Interviewer: The target is a bacterial DUF985 domain-containing protein.

Its sequence is: MSRYITLLLFIGLAWGQSQDLSVDELIKHLDLEPHPAGGLFFRQTYKSDGVIPKSVLPKDYHGDRNYNTLIYSLLPEGAKIKFHKLHSDETLHFYIGGPMTIVQISPKGEVEQIILGQEIFKRHQLQHIIPAGYWFGIYSLKGSKYSLYGASVSPGFEYDDFIDGDKEQLLKQFPNAKDIINFIMD

The starting minibinder is: MSFEEVLRLLDESDYSPEEKRRVRAYLEKAQATSDPDSQFARDYKGLVALVERHARRGRARARAARR

Predicted starting complex, target first:
Amino acid sequence: MSRYITLLLFIGLAWGQSQDLSVDELIKHLDLEPHPAGGLFFRQTYKSDGVIPKSVLPKDYHGDRNYNTLIYSLLPEGAKIKFHKLHSDETLHFYIGGPMTIVQISPKGEVEQIILGQEIFKRHQLQHIIPAGYWFGIYSLKGSKYSLYGASVSPGFEYDDFIDGDKEQLLKQFPNAKDIINFIMD
Amino acid sequence: MSFEEVLRLLDESDYSPEEKRRVRAYLEKAQATSDPDSQFARDYKGLVALVERHARRGRARARAARR
């Protein structure tokens, strides 16, 4: 009896310490910066040397692109990433922390919410692909102190590909998503 | 375009006050770095284009509000 109680207390202490990483410690250790678009801290960790010529890219691209770019992304408690759209697919990989929700709107107006997180038996996803041309935003789920994830973009990200959402235009185009647009774009 | 002009466009933009502070800080880091391969230096041109877009939105909204 006492041996099991001691073991359970030890396991609980180890679990608690793994959950006590602070946002400030992660920012410092991973050398993260506030993202200019807001809502998260990030650092680009990889940009391919390989080049895809503009001539073989879809016409929405205005120049050559590298094969792939990858960032660390840290979403703190209560943070939101506003709706935006890319010309490329974005693949998200969940690393550690509490869950977060991806909200995406297809070009046809179909709304989907995906929970990225570690509790796979609660239907949290460990990875998700946001297809090119989807509007998407991200918000921290209640109780999450932070979410650390990776985001890769292929063809590689350039700010020329970043299309920031306009709240009024999104509300006009997707009246069926009014509540979630208002929440994400507040 | 000069950095002073970029900051003027940011002030005219439809970014919120908090967003303006954040974008300014990133742009200032891009100006301060001596490493042309740093993330900040590589992002500068594209981020300026984004600021220009938001400045156009801000001016259009200011014009509409005066009518």

Designer: Every structure and outcome here reflects a model's prediction of the interface rather than a measurement.

Interviewer: What does Q39Y/F40Y/D43H do in the binder's third helix?

Designer: It is computed to be highly unfavorable. Originally, Q39 grazes target F42 and Q44, F40 rests against target E33, and D43 against target Y159. The variant has no reliable placement, and the loss cannot be assigned to any single substitution.

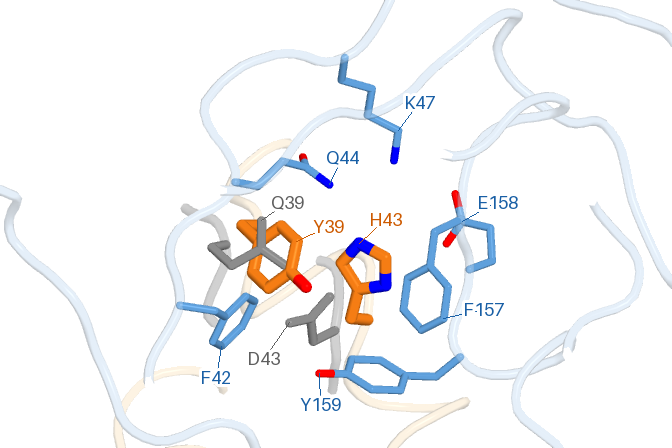
Binder D43H and Q39Y, with old side chains gray and new ones orange, near target F42, Q44 and Y159 in blue. Only one of the repeated predictions is pictured each time, with dashes for its possible hydrogen bonds; the text counts only contacts that most of the models share.

Interviewer: What about L50E, farther along that helix?

Designer: Computed binding goes down sharply. L50 lies against target F162, while the glutamate variant cannot be placed with confidence. An added negative charge may be poorly suited to a spot near target D164.

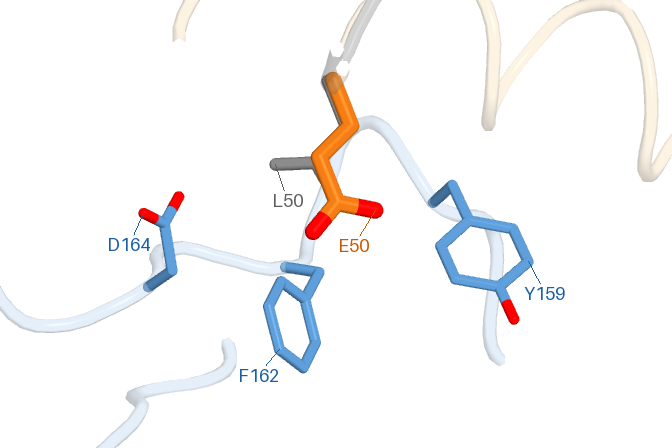
L50E overlaid on the earlier pose, with target Y159, F162 and D164.

Interviewer: How does R42Q, also in helix 3, fare?

Designer: It is predicted to be harmless, with no real gain. R42 puts a positive charge near target K47, and glutamine replaces that pairing with a hydrogen bond. The contacts don't explain why this brings no benefit. The starting sequence remains the working design.

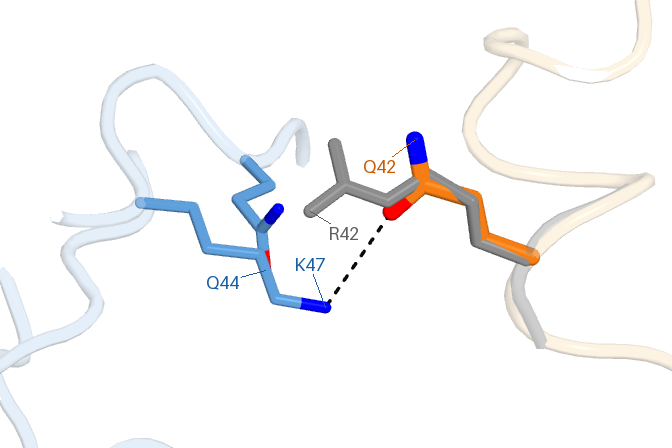
R42Q beside target Q44 and K47.

Interviewer: And F40I?

Designer: It is expected to reduce affinity, so it is dropped. Phenylalanine leans on target E33, whereas isoleucine keeps no consistent contact. The shorter, branched side chain may not reach as well as a ring.

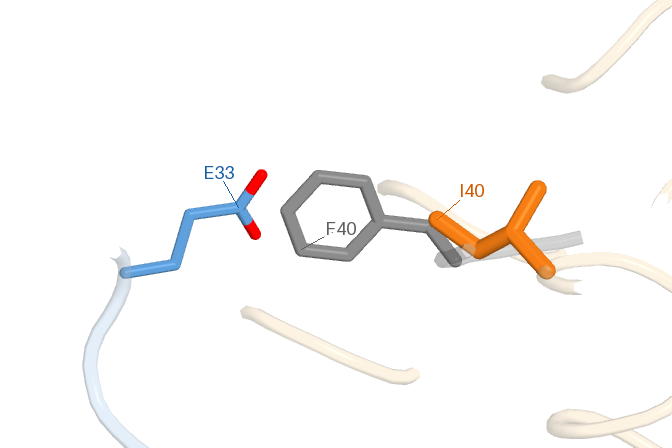
F40I with target E33.

Interviewer: What happens with D43L?

Designer: The variant is far less likely to bind, by the model, and has no dependable docked position. D43 sits against target Y159, but an aromatic neighbor need not call for a hydrophobic partner. Aspartate's small size or polarity may matter.

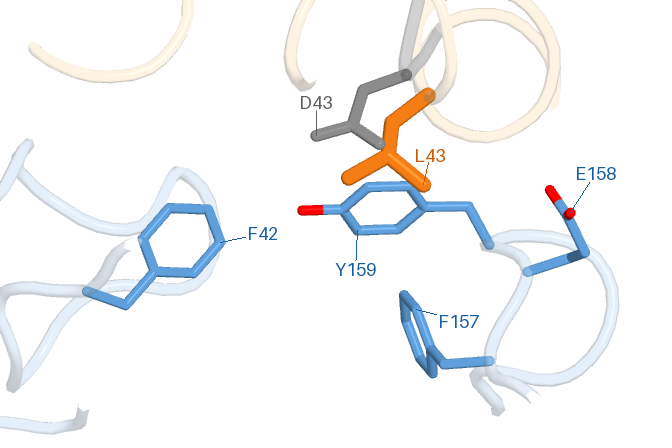
D43L overlaid on the earlier pose, with target F42, E158 and Y159.

Interviewer: How about E19Y/F40Y, spanning helices 2 and 3?

Designer: It is predicted to be very harmful. It removes the acid that forms a salt bridge with target K82 and enlarges the ring beside target E33. No clear binding arrangement emerges, and either tyrosine could be responsible.

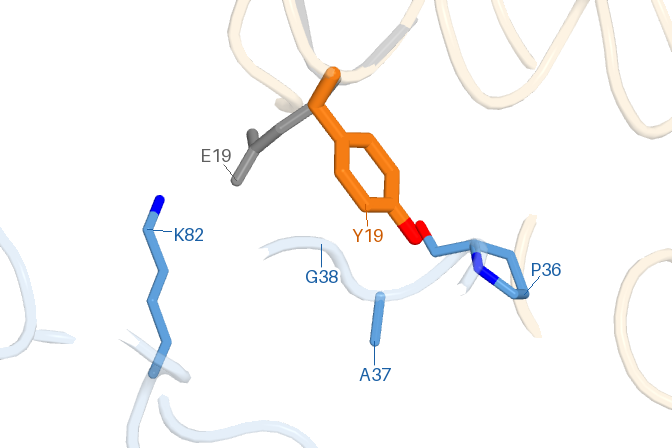
E19Y overlaid on the earlier pose, with target A37, G38 and K82.

Interviewer: And Y26V/K29Y, both in helix 2?

Designer: Computed binding goes down steeply, leaving the placement uncertain. Y26 covers target P36 and F42, and K29 forms a salt bridge with target E33. Losing the broad ring, the charge pair or both could account for it.

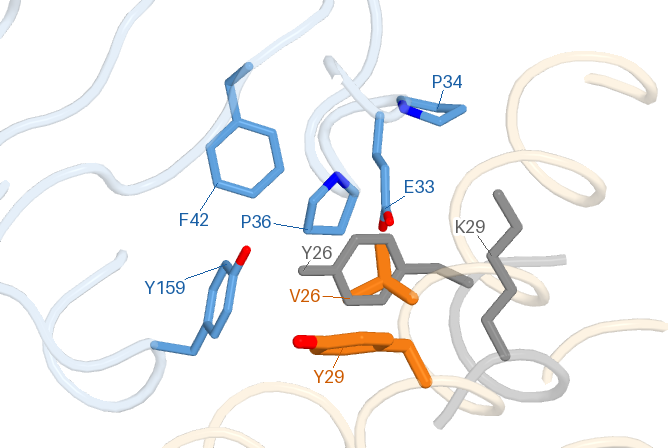
Y26V/K29Y near target E33, P36 and F42.

Interviewer: What does F40H do?

Designer: It is computed to be favorable and enters the working design. Histidine still rests against target E33 and adds a hydrogen bond to it, which suggests that a compact polar ring suits this acid. Elsewhere, binder D43 now lies near the similarly charged target E158.

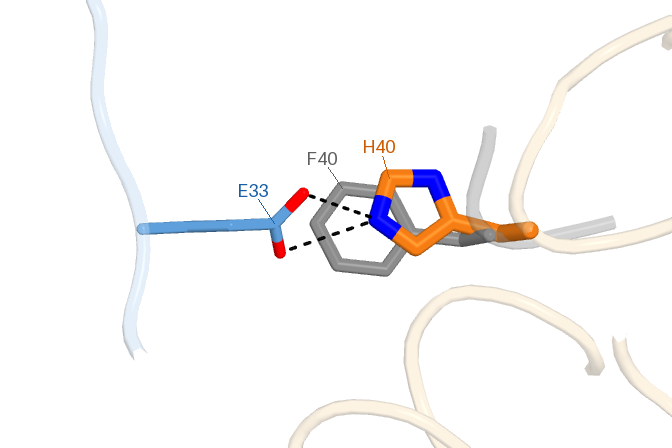
F40H beside target E33.

Interviewer: What about E19N/V23T/H54N, across helices 2 and 3?

Designer: The set is expected to enhance affinity and is carried forward. N19 trades the salt bridge with target K82 for a hydrogen bond to the backbone of target A37. Where valine simply touched target P36, the similarly sized T23 hydrogen-bonds to its backbone. N54 retains histidine's hydrogen bond to target D164.

Binder Y15, R22 and R53 also gain hydrogen bonds, while R53 and R57 lose salt bridges to target D164. Small polar groups may fit the target's loop backbone well, though no substitution can be credited alone.

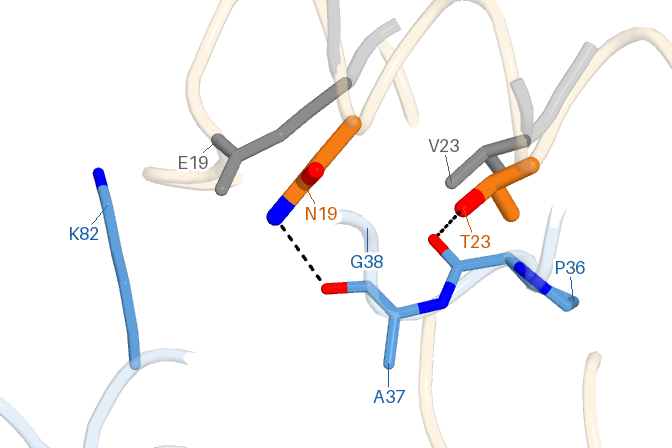
E19N and V23T with target P36, A37 and K82.

Interviewer: How does D43V/R53F in helix 3 compare?

Designer: It is computed to be strongly unfavorable, with no convincing complex. R53 hydrogen-bonds to the backbone of target D160 and F162 and pairs with D160's charge, none of which a phenylalanine side chain can do. Replacing D43 beside target Y159 may also contribute.

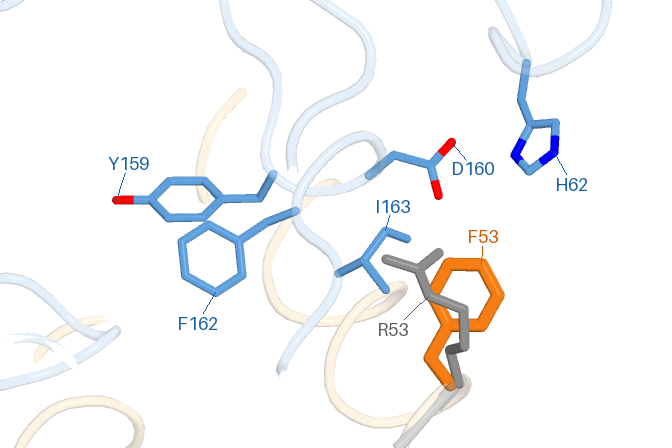
R53F overlaid on the earlier pose, with target D160, F162 and I163.

Interviewer: And T23M in helix 2?

Designer: Computed binding stays about level, so T23 remains. Methionine lies against target P36 instead of bonding to its backbone, and binder R53 and R57 lose backbone hydrogen bonds to target D160 and D164, respectively. Nonpolar contact may offset those losses.

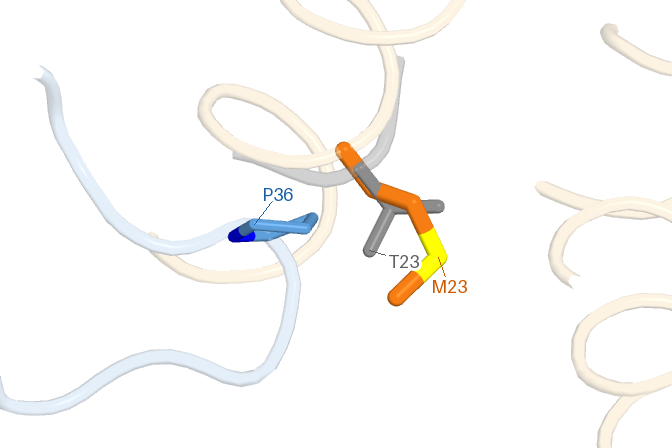
T23M beside target P36.

Interviewer: What comes of Q39A/R53V/R61Q, along helix 3?

Designer: It is expected to reduce affinity greatly, and the binder's position becomes unreliable. The original residues provide Q39's contact with target Q44, R53's bonds to target D160 and F162, and R61's salt bridge with target D166. Removing positive charges opposite this acidic stretch is a plausible cause.

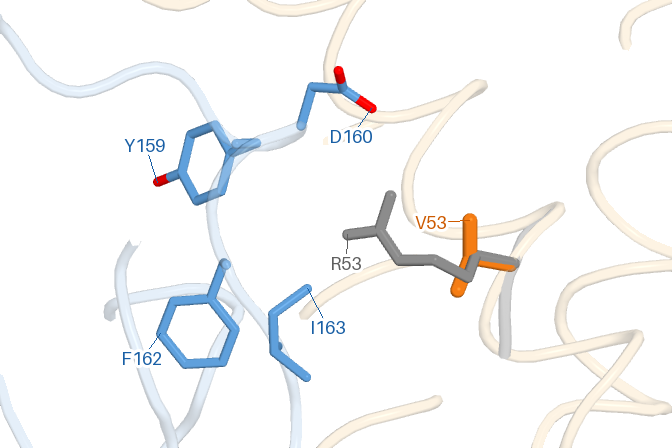
R53V overlaid on the earlier pose, with target D160, F162 and I163.

Interviewer: What about A49V, in the same helix?

Designer: It is predicted to be helpful and joins the working design. Alanine hardly reaches target D160, while valine settles against it, perhaps filling a small gap. Binder R53 gains contact with target I163 and binder R57 with target D164, although R53 loses its salt bridge to D160.

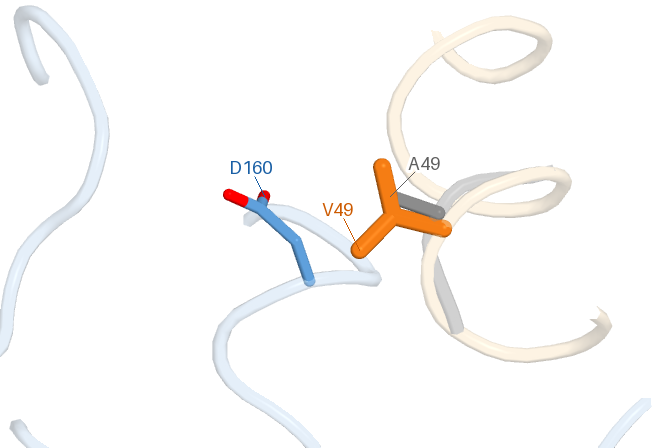
A49V with target D160.

Interviewer: And reversing a charge with D43K?

Designer: That is predicted to be severely harmful. D43 touches target Y159 near the acidic target E158, so lysine looks attractive on charge alone, yet no trustworthy placement results. Together with D43L, this suggests a need for aspartate that the contacts don't fully explain.

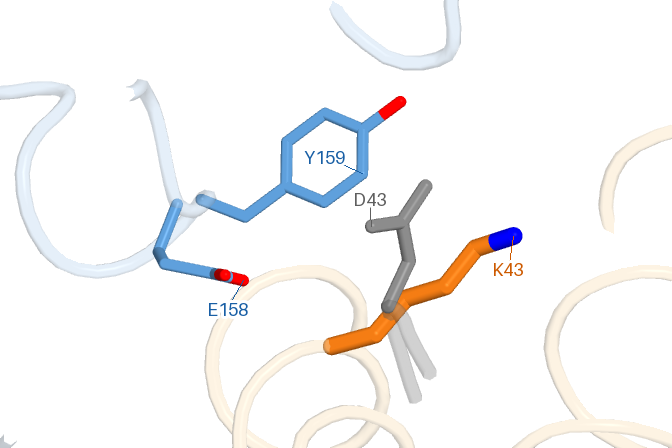
D43K near target E158 and Y159.

Interviewer: How does Y15F/L50R, in a loop and helix 3, turn out?

Designer: Computed binding goes up, and both substitutions are kept. R50 preserves leucine's contact with target F162, adding a salt bridge to target D164 and a hydrogen bond to the backbone of target P36. F15 loses tyrosine's hydrogen bond and only brushes D164, against which binder N54 now rests in place of R57.

Arginine's long stem and positive tip may suit this site where glutamate's negative charge does not, but its effect isn't separated from that of Y15F.

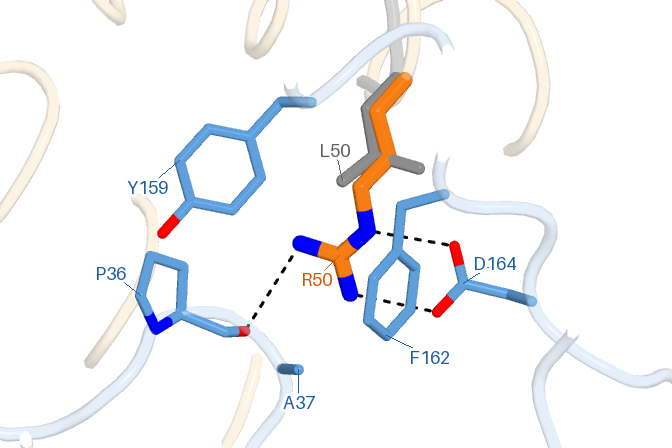
L50R among target P36, F162 and D164.

Interviewer: What does G46R/L47F/R50H do in helix 3?

Designer: The variant is much less likely to bind, by the model, and its docking is unresolved. G46 skims target Y159 and D160, and L47 nestles against target P36 and Y159. Larger residues could crowd these sites, while histidine may lack the reach for R50's bonds.

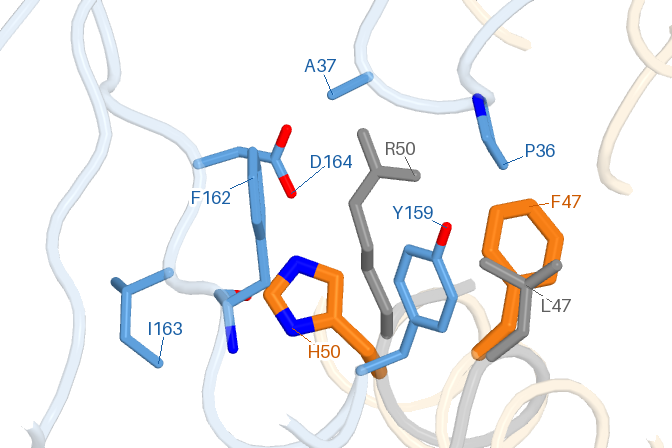
R50H and L47F overlaid on the earlier pose, with target P36, Y159, F162 and D164.

Interviewer: And K29Y/G46R?

Designer: It is computed to be very unfavorable, with no well-defined complex. Tyrosine cannot keep K29's salt bridge to target E33, and arginine adds bulk near target Y159 and D160. Each substitution has appeared in another harmful combination, but neither is tested alone.

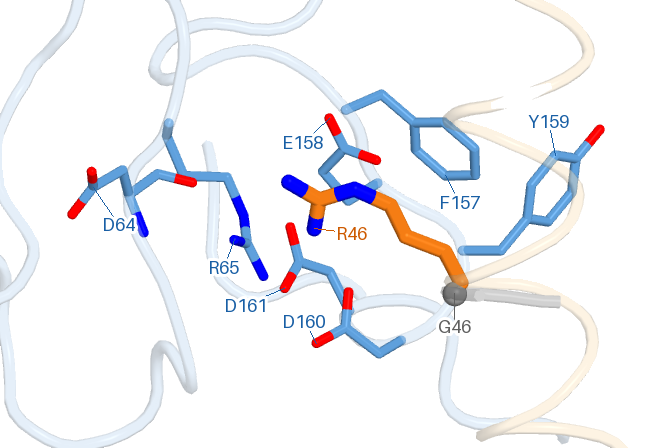
G46R overlaid on the earlier pose, with target E158, Y159 and D160.

Interviewer: What about R42H/R61H, toward opposite ends of helix 3?

Designer: It is expected to leave affinity about the same and is not kept. H42 replaces the like-charge pairing at target K47 with hydrogen bonds to target K47 and E158. H61 hydrogen-bonds to target D166 in place of a salt bridge, while binder R57 gains a bridge to D166, possibly compensating.

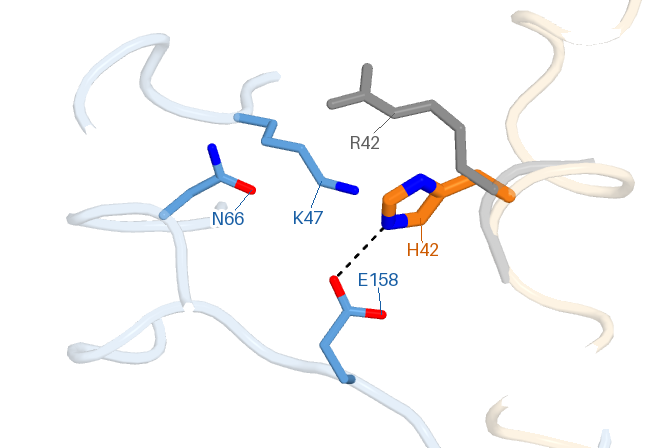
R42H with target K47, N66 and E158.

Interviewer: Which design comes out best overall?

Designer: The one carrying Y15F/E19N/V23T/F40H/A49V/L50R/H54N. By the model, it is far more likely to bind than the starting design, and its interface is predicted with confidence.

Its sequence is: MSFEEVLRLLDESDFSPENKRRTRAYLEKAQATSDPDSQHARDYKGLVVRVERNARRGRARARAARR

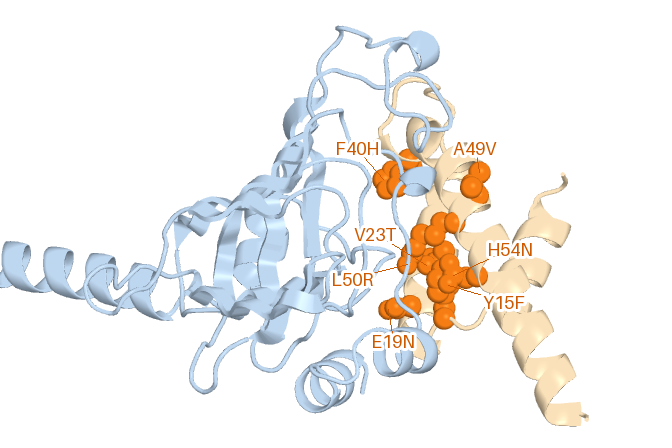
The whole final complex, with the target pale blue, the binder pale orange and side chains that differ from the start as orange spheres.

Interviewer: What does this target want from a binder?

Designer: The predictions favor engaging two stretches. Along the target loop from E33 to L40, they favor a compact polar ring at binder 40, beside K29's positive charge. Binder N19, R22 and T23 hydrogen-bond to that loop's backbone, though methionine also serves at 23. Binder Y26 and L47 supply aromatic and nonpolar cover for target P36.

Along the acidic target stretch from E158 to D166, they favor aspartate at binder 43, valine at 49, a small polar residue at 54, and arginines at 50, 53 and 57, with R50 linking both stretches. Binder 42 and 61 tolerate some polar replacements. Several of these preferences rest only on contacts or combined substitutions.

The clearest things to avoid in the binder, by these predictions, are replacing D43, an acid at 50 and isoleucine at 40. Combined variants also caution against bulk at 46 and losing Y26, K29 or R53.